# Mutations in a minibinder against a bacterial lytic transglycosylase domain-containing protein

Target sequence: MALARAAGVALAVLIATGSTAAAGGESCFARASRLAQVDADVLLAMSYVESRWQPEITNGSNRNGTEDVCLMQVNSRHFDRLAAIGISRDQLLGNWCVCLLTGAQILREMMEATGHDLWTAVAAYNAGPNNVAGGRRYAGAVRETLTAIRTIRQRRAAGTTAGLLPEAPVPTAGADPRLDALAAQLKPGAKGGARWPIDGRGRR

Starting binder sequence: MLSEKEKKKIAKEIIKINEKILEILESPGDMTKKKVKKLEKLKKEMEKKEEIVKKSLDPGEKKLSKKQLLVFAAQMVFG

Backbone model:
Amino acid sequence: MALARAAGVALAVLIATGSTAAAGGESCFARASRLAQVDADVLLAMSYVESRWQPEITNGSNRNGTEDVCLMQVNSRHFDRLAAIGISRDQLLGNWCVCLLTGAQILREMMEATGHDLWTAVAAYNAGPNNVAGGRRYAGAVRETLTAIRTIRQRRAAGTTAGLLPEAPVPTAGADPRLDALAAQLKPGAKGGARWPIDGRGRR
Amino acid sequence: MLSEKEKKKIAKEIIKINEKILEILESPGDMTKKKVKKLEKLKKEMEKKEEIVKKSLDPGEKKLSKKQLLVFAAQMVFG
């Protein structure tokens, strides 16, 4: 128990230290990737497929009466859990980084629920961990988008002097302390956190 | 209908717009109002390209383009 809590405490310290040291140095995608331990390019691809990188998109057409909101199309099934840690529907819609980290944490939970296979987890993000087959077309779309993004990035890198300059510190930008709260409350095994629904998003 | 050369030309334009979008999305710091405004302008440029592509594709290509314009453009340019 103490070793498992020590790992959780270490993550919380890294979030706080990273937030202070890199408040203006990381993109929202890089931060969510680091905190949720998922590939930033996968998050870029998922957010493209979900919202075309548009943070204020809502979709109320789900058959089970739920809605999906924001950059990552976070399902309203999570709203009670998020509200318990101070994250509202409006904050998801109004804050790119909050929406992105929320989606990244859901993907992390799907990885844990489905045996740590990325593409199984991406399918489960869409259709639920008990209906991975229902999410296969979604996962395929994300995989194709990921390939496109990486190709575009390689073209940009070939046109610059990348790798010749050390990374310079960037000025501190305002951090949203709700990202720290979200990360702390959504970690697996956190006491007092709301349980995430396992039945997925019901989208497709 | 656009020729294959014209389809490839507009696909290259779509790629260039998305390079600029990715640069903003991956830039350091939070999504400031200035960054969001730049993205909205680029999105409007993308909508214009999407409209041209949607009107000019064969039925099978319209289904693919409608779902994943970025993937369509990357396949057209990079194979």

All structures and outcomes described here were computed, and no affinity was measured.

## Helices 1 and 4

As far as predicted binding went, p.Glu19Asp + p.Leu70Met was strongly detrimental. In binder helix 1, Asp19 gained a salt bridge to target Arg156 but gave up the contact of Glu19 with Ile152. In helix 4, Met70 reached target Trp53 and Ile149 but lacked the backbone hydrogen bond that Leu70 made to Tyr48. Binder Gly29 also lost its hydrogen bond to target Glu26, so the losses may have outweighed the new salt bridge.

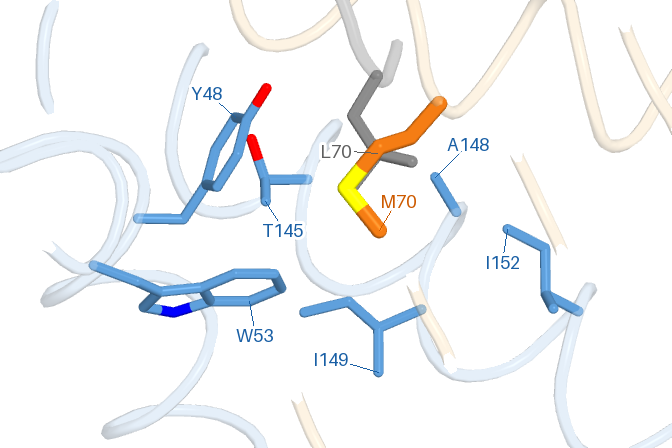
Close-up of p.Leu70Met near target Tyr48, Trp53, Ile149 and Ile152, with the old side chain gray, the new one orange and target residues blue. Throughout, dashed lines are the polar contacts of just the one model drawn; only those that persist from model to model count as bonds in the text.

The model suggested that p.Glu19Lys + p.Leu25Met severely hindered recognition of the target. This candidate could not be placed reliably. In the parent sequence, Leu25 of helix 1 sat among target Phe29, Leu44, Trp53 and Trp96. Methionine may have fitted that hydrophobic pocket poorly, or Lys19 may have been repelled by target Arg156.

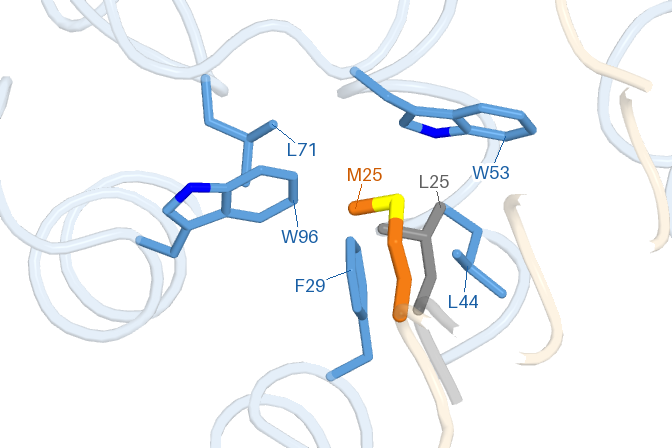
The p.Leu25Met side chain, overlaid on the parent pose, with target Phe29, Leu44, Trp53 and Trp96.

With p.Asn18Arg + p.Glu19Asp introduced, predicted affinity fell sharply. Again no dependable binding mode emerged. Binder Asn18 had only grazed target Trp53, and a long cationic replacement might have been unwelcome near the target helix bearing Arg153, Arg155 and Arg156.

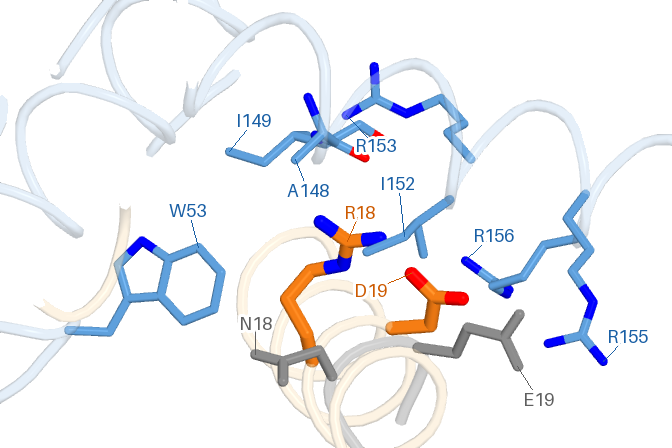
The p.Asn18Arg + p.Glu19Asp candidate, overlaid on the parent pose, with target Trp53, Ile152 and Arg156.

## Helices 2 to 4 and the middle of helix 1

What p.Lys67Trp + p.Val71Thr did to modelled binding was weaken it. Lys67 of helix 3 had no stable partner, whereas Trp67 lay against target Tyr48, Glu144, Thr145 and Ala148 and hydrogen-bonded to Thr145. However, Thr71 lost the contacts of Val71 with target Glu144 and Thr145, and the salt bridge from binder Glu50 to target Arg52 disappeared. The added aromatic surface apparently did not compensate.

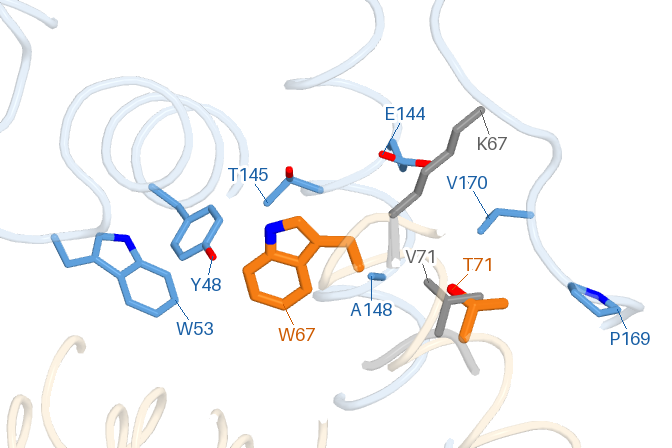
The p.Lys67Trp + p.Val71Thr sites near target Tyr48, Glu144 and Thr145, with the parent overlaid on the new pose.

Were the binder to take on p.Leu39Phe + p.Phe78Ser, the expected result would be essentially no change in binding. In helix 2, Phe39 kept the contact of Leu39 with target Trp96 and added Trp53. In helix 4, Phe78 had rested against target Thr151 and Arg155, while Ser78 only brushed Thr151. A gain may have offset a loss, or neither site mattered much. The parent sequence was kept.

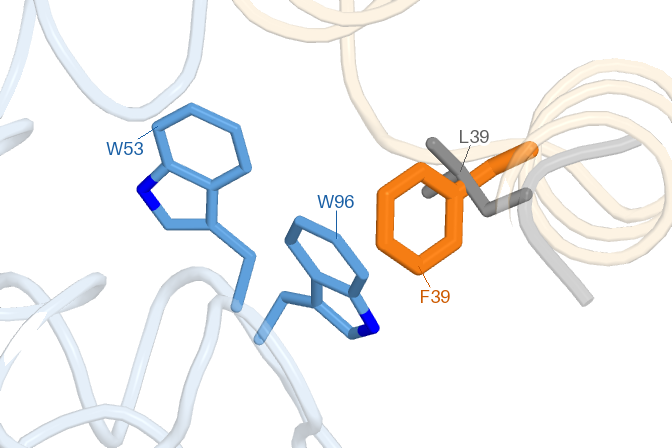
Close-up of p.Leu39Phe with target Trp53 and Trp96.

Applied to the parent sequence, p.Asn18Lys + p.Leu70Met strongly disfavored predicted binding. Lys18 reached target Ile152, but Met70 again lacked the backbone hydrogen bond to Tyr48, and binder Lys66 came close to the like-charged target Arg52. Binder Val71 and Ala74 lost contact with target Thr145 and Ala148, respectively. Both Met70 candidates thus suggested that leucine seated helix 4 better, although neither isolated the mutation.

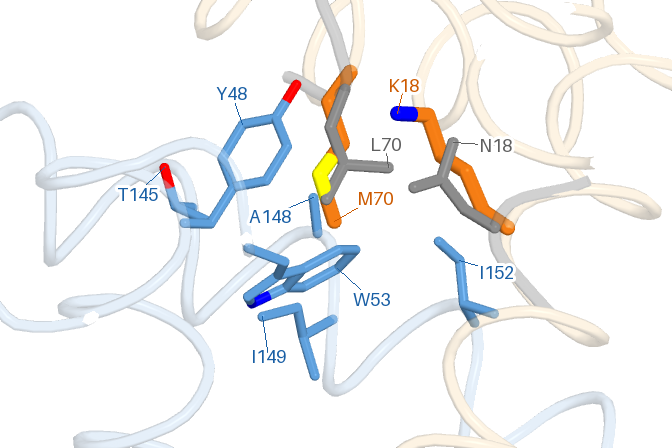
Close-up of p.Asn18Lys + p.Leu70Met with target Tyr48, Trp53, Ala148 and Ile152.

## Helix 1, its adjoining loop and the neighboring helices

For computed binding, p.Glu23Phe + p.Gly29Lys was highly detrimental. Gly29, in the loop after helix 1, had formed backbone hydrogen bonds with target Gly24 and Glu26, and binder Glu23 had lightly touched Arg156. Neither replacement held a steady contact, and the binder shifted. Such close backbone pairing may have required the small size and flexibility of glycine.

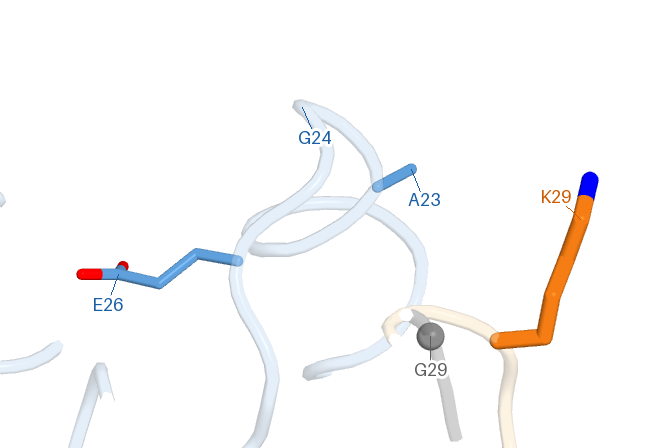
Close-up of p.Gly29Lys with target Ala23, Gly24 and Glu26.

The model indicated that p.Ile15Met + p.Lys16Glu greatly impaired recognition. In helix 1, Met15 kept the contact of Ile15 with target Ile152 and added Arg155, while position 16 had no steady partner before or after. The binder nevertheless moved, separating its Leu22 from target Trp53 and its Leu70 from Tyr48. The local contacts did not explain this shift.

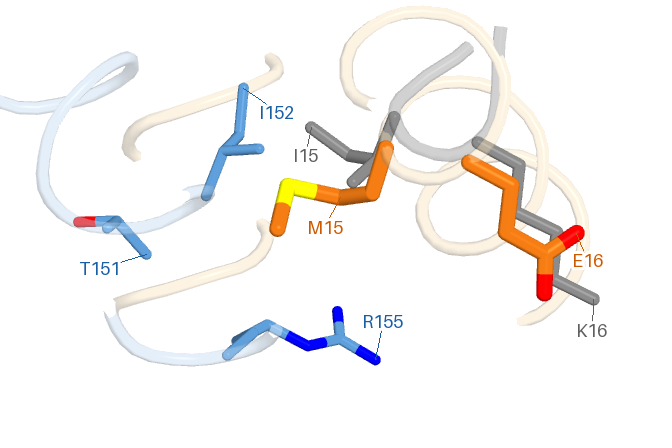
Close-up of p.Ile15Met + p.Lys16Glu with target Thr151, Ile152 and Arg155.

With p.Glu19Asp + p.Ala74Val introduced, the predicted affinity of the binder rose. Asp19 formed a salt bridge with target Arg156, this time while retaining Ile152. In helix 4, Ala74 had touched only target Ala148, whereas Val74 also met Thr151 and Ile152, plausibly filling spare room with hydrophobic surface. Asp19 had also appeared in poorer candidates, so its effect may have depended on the accompanying mutation. This candidate became the parent sequence.

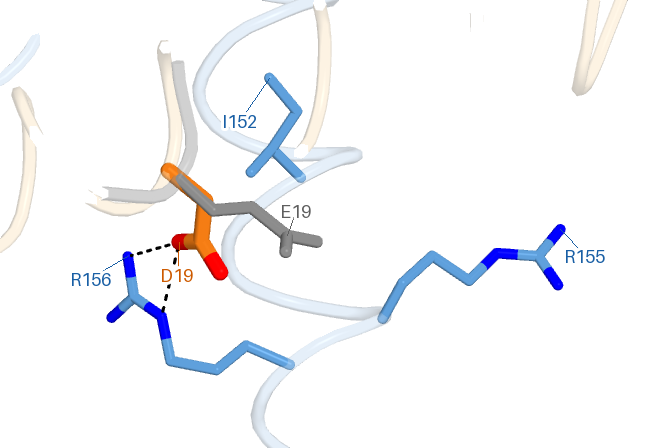
Close-up of p.Glu19Asp with target Ile152, Arg155 and Arg156.

The predicted effect of p.Gly29Val + p.Gln68Ile was to weaken binding greatly. Val29 lost the backbone hydrogen bond to target Glu26. In the loop before helix 4, Ile68 touched target Ala141 instead of Tyr48, against which Gln68 had lain. The binder slid toward target Pro55 and Glu56, and its Leu25 left Phe29, again consistent with a need for glycine at position 29.

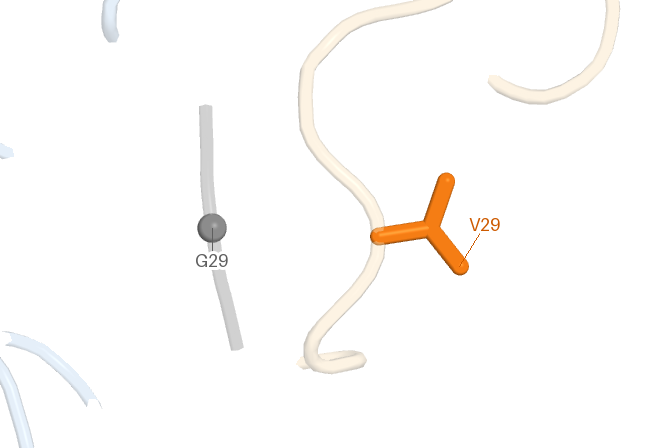
The p.Gly29Val site, with the parent overlaid on the new pose and no target residue near enough to draw.

Adopting p.Asp19Glu + p.Glu26Arg was expected to cause a large loss of binding. No credible complex was obtained. In the parent, binder Asp19 and Glu26 paired with target Arg156 and Arg153, respectively. Although Glu26 lay near the acidic target Asp41, reversing its charge probably traded attraction to Arg153 for repulsion. The return to Glu19 could also have contributed.

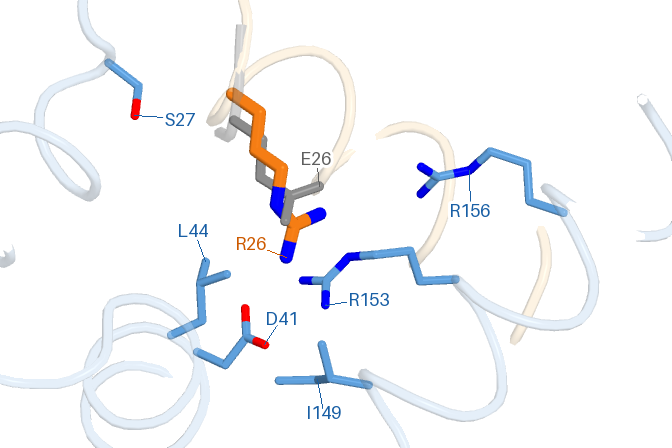
The p.Glu26Arg side chain, overlaid on the parent pose, with target Asp41, Leu44, Arg153 and Arg156.

In the parent background, p.Pro28Glu + p.Glu50Asp heavily disfavored modelled binding. Binder Pro28 had skimmed the target loop from Gly25 to Ser27, and Glu28 settled against Gly25. In helix 2, the shorter Asp50 lost the salt bridge to target Arg52. Binder Leu22 and Leu25 also lost contact with target Ile149 and Leu44, respectively, perhaps because removing proline loosened the adjoining loop.

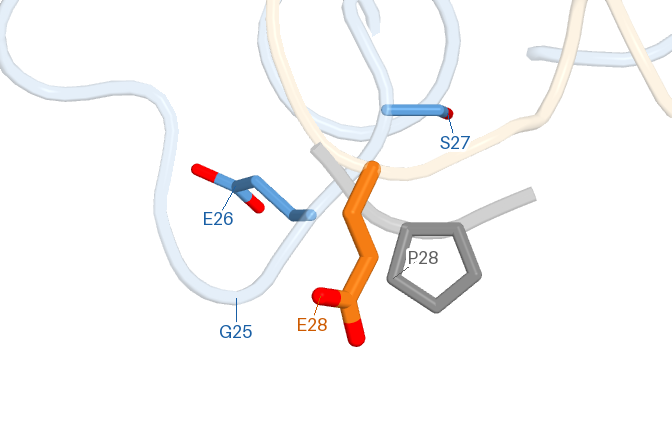
Close-up of p.Pro28Glu with target Gly25, Glu26 and Ser27.

In terms of predicted binding, p.Leu25Ile + p.Val74Asn was very detrimental. The position of this candidate on the target remained uncertain. Isoleucine introduced β-branching where Leu25 had entered the aromatic pocket, and asparagine placed a polar amide where Val74 had met target Ala148, Thr151 and Ile152. Either could have disturbed hydrophobic packing.

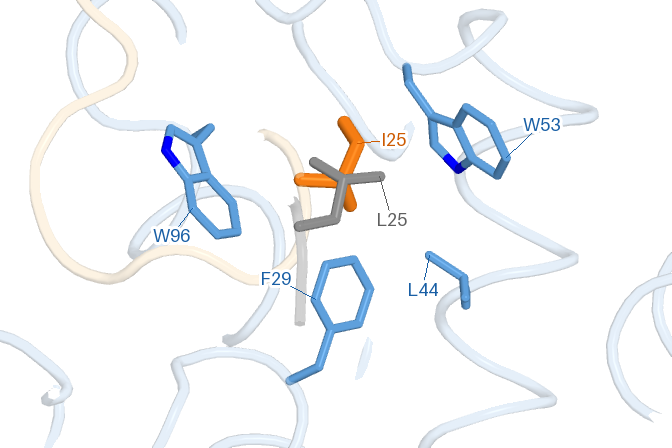
Close-up of p.Leu25Ile with target Phe29, Leu44, Trp53 and Trp96.

## The interhelical loops and nearby positions

The model suggested that p.Gly60Glu + p.Gln68Asn enhanced recognition of the target. Asn68 kept the contact of Gln68 with target Tyr48 and added a hydrogen bond to Thr145, for which the shorter amide seemed well placed. Position 60 made no steady target contact in either form, although replacing glycine might have stabilized helix 3. The contributions were not separated, and both mutations entered the parent sequence.

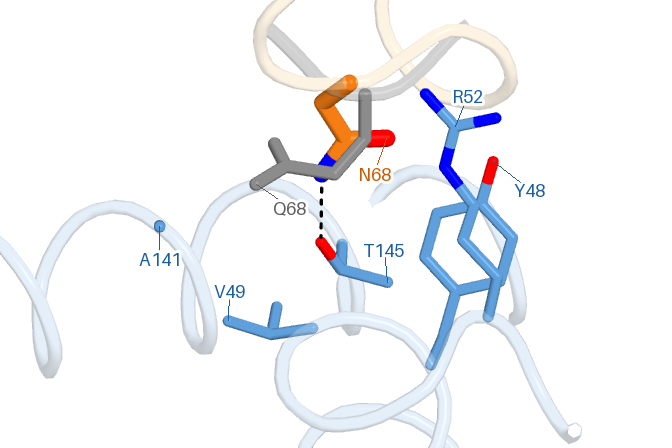
Close-up of p.Gln68Asn with target Tyr48, Ala141 and Thr145.

With p.Leu25Ile + p.Gly29Thr in place, computed affinity fell. Ile25 retained target Phe29, Trp53 and Trp96 but lost Leu44. Thr29 only grazed target Trp96, without the backbone hydrogen bonds that Gly29 had made to Gly25 and Glu26. The binder shifted, breaking a salt bridge between its Glu23 and target Arg156. Both β-branched residues may have been awkward fits.

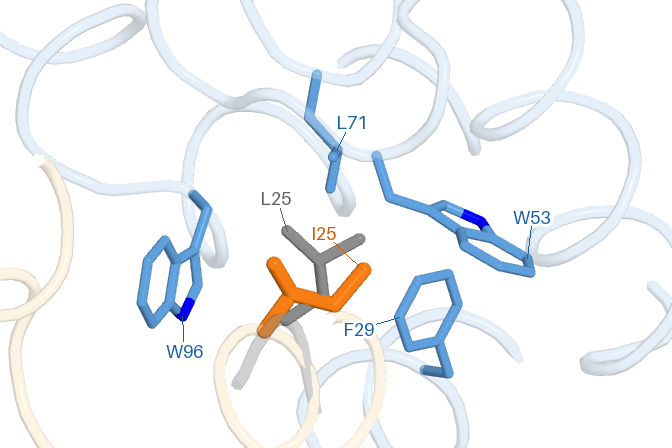
The p.Leu25Ile site near target Phe29, Trp53 and Trp96, with the parent overlaid on the new pose.

What p.Glu50Asn + p.Asn68Lys did to predicted binding was weaken it. Lys68 touched target Ala141 and formed a salt bridge with Glu144, but gave up Tyr48 and the hydrogen bond to Thr145. Asn50 lost what had become a marginal contact with target Arg52. The exposed ion pair was possibly worth less than the closer fit of Asn68.

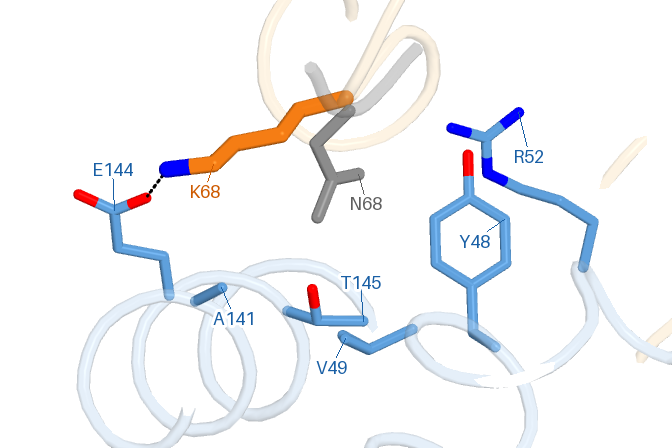
Close-up of p.Asn68Lys with target Tyr48, Ala141, Glu144 and Thr145.

Were the binder to acquire p.Pro28Asp + p.Gly29Ala, the predicted result would be a loss of binding. Both new residues made backbone hydrogen bonds to target Trp96, replacing the loop's contacts with Gly24, Gly25 and Glu26. As the binder shifted, its Asp19, Leu22 and Glu23 parted from target Ile152, Ile149 and Arg156, respectively. The new loop arrangement seemed to come at the expense of helix 1.

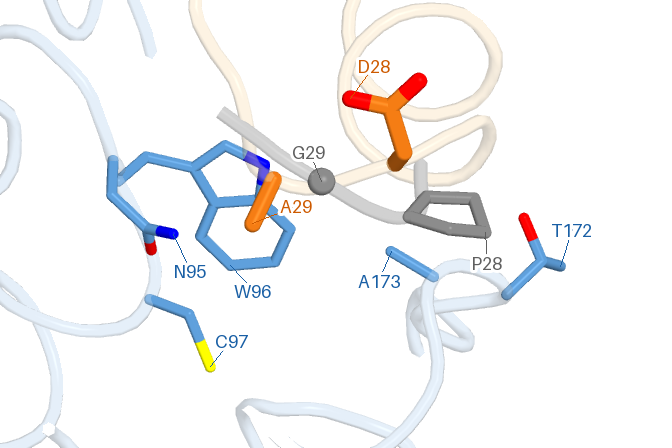
The p.Pro28Asp + p.Gly29Ala sites near target Asn95, Trp96 and Cys97, with the parent overlaid on the new pose.

## The whole interface

The best design carried p.Glu19Asp + p.Gly60Glu + p.Gln68Asn + p.Ala74Val. It was predicted to bind far better than the starting binder, with a confidently modelled interface.

Final binder sequence: MLSEKEKKKIAKEIIKINDKILEILESPGDMTKKKVKKLEKLKKEMEKKEEIVKKSLDPEEKKLSKKNLLVFAVQMVFG

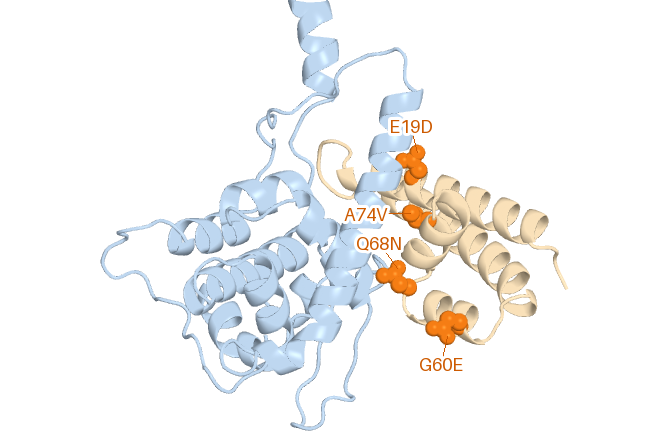
The final complex, with the target pale blue, the binder pale orange and side chains that differ from the start shown as orange spheres.

Because mutations were tested in pairs, the preferences at individual positions remained inferences. The predictions favored a hydrophobic core, with binder Leu22 against target Leu44, Trp53 and Ile149, and Leu25 in the pocket of Phe29, Leu44, Trp53 and Trp96. On helix 4 they favored Leu70 against target Tyr48 and the compact, nonpolar Val74 against Ala148, Thr151 and Ile152. Around this core, they favored acidic binder residues at 19, 23 and 26 facing target Arg153 and Arg156, Pro28 and Gly29 beside the target's Gly24–Glu26 loop, and a short amide at 68 for hydrogen bonding to target Thr145. Binder positions 39 and 78 tolerated a joint change.

The predictions argued against positive charge at binder positions 18, 19 and 26, any side chain at 29, replacement of Pro28, Leu25 or Leu70, and a polar residue at 74. New contacts generally did not help when they came with the loss of established hydrogen bonds or hydrophobic packing.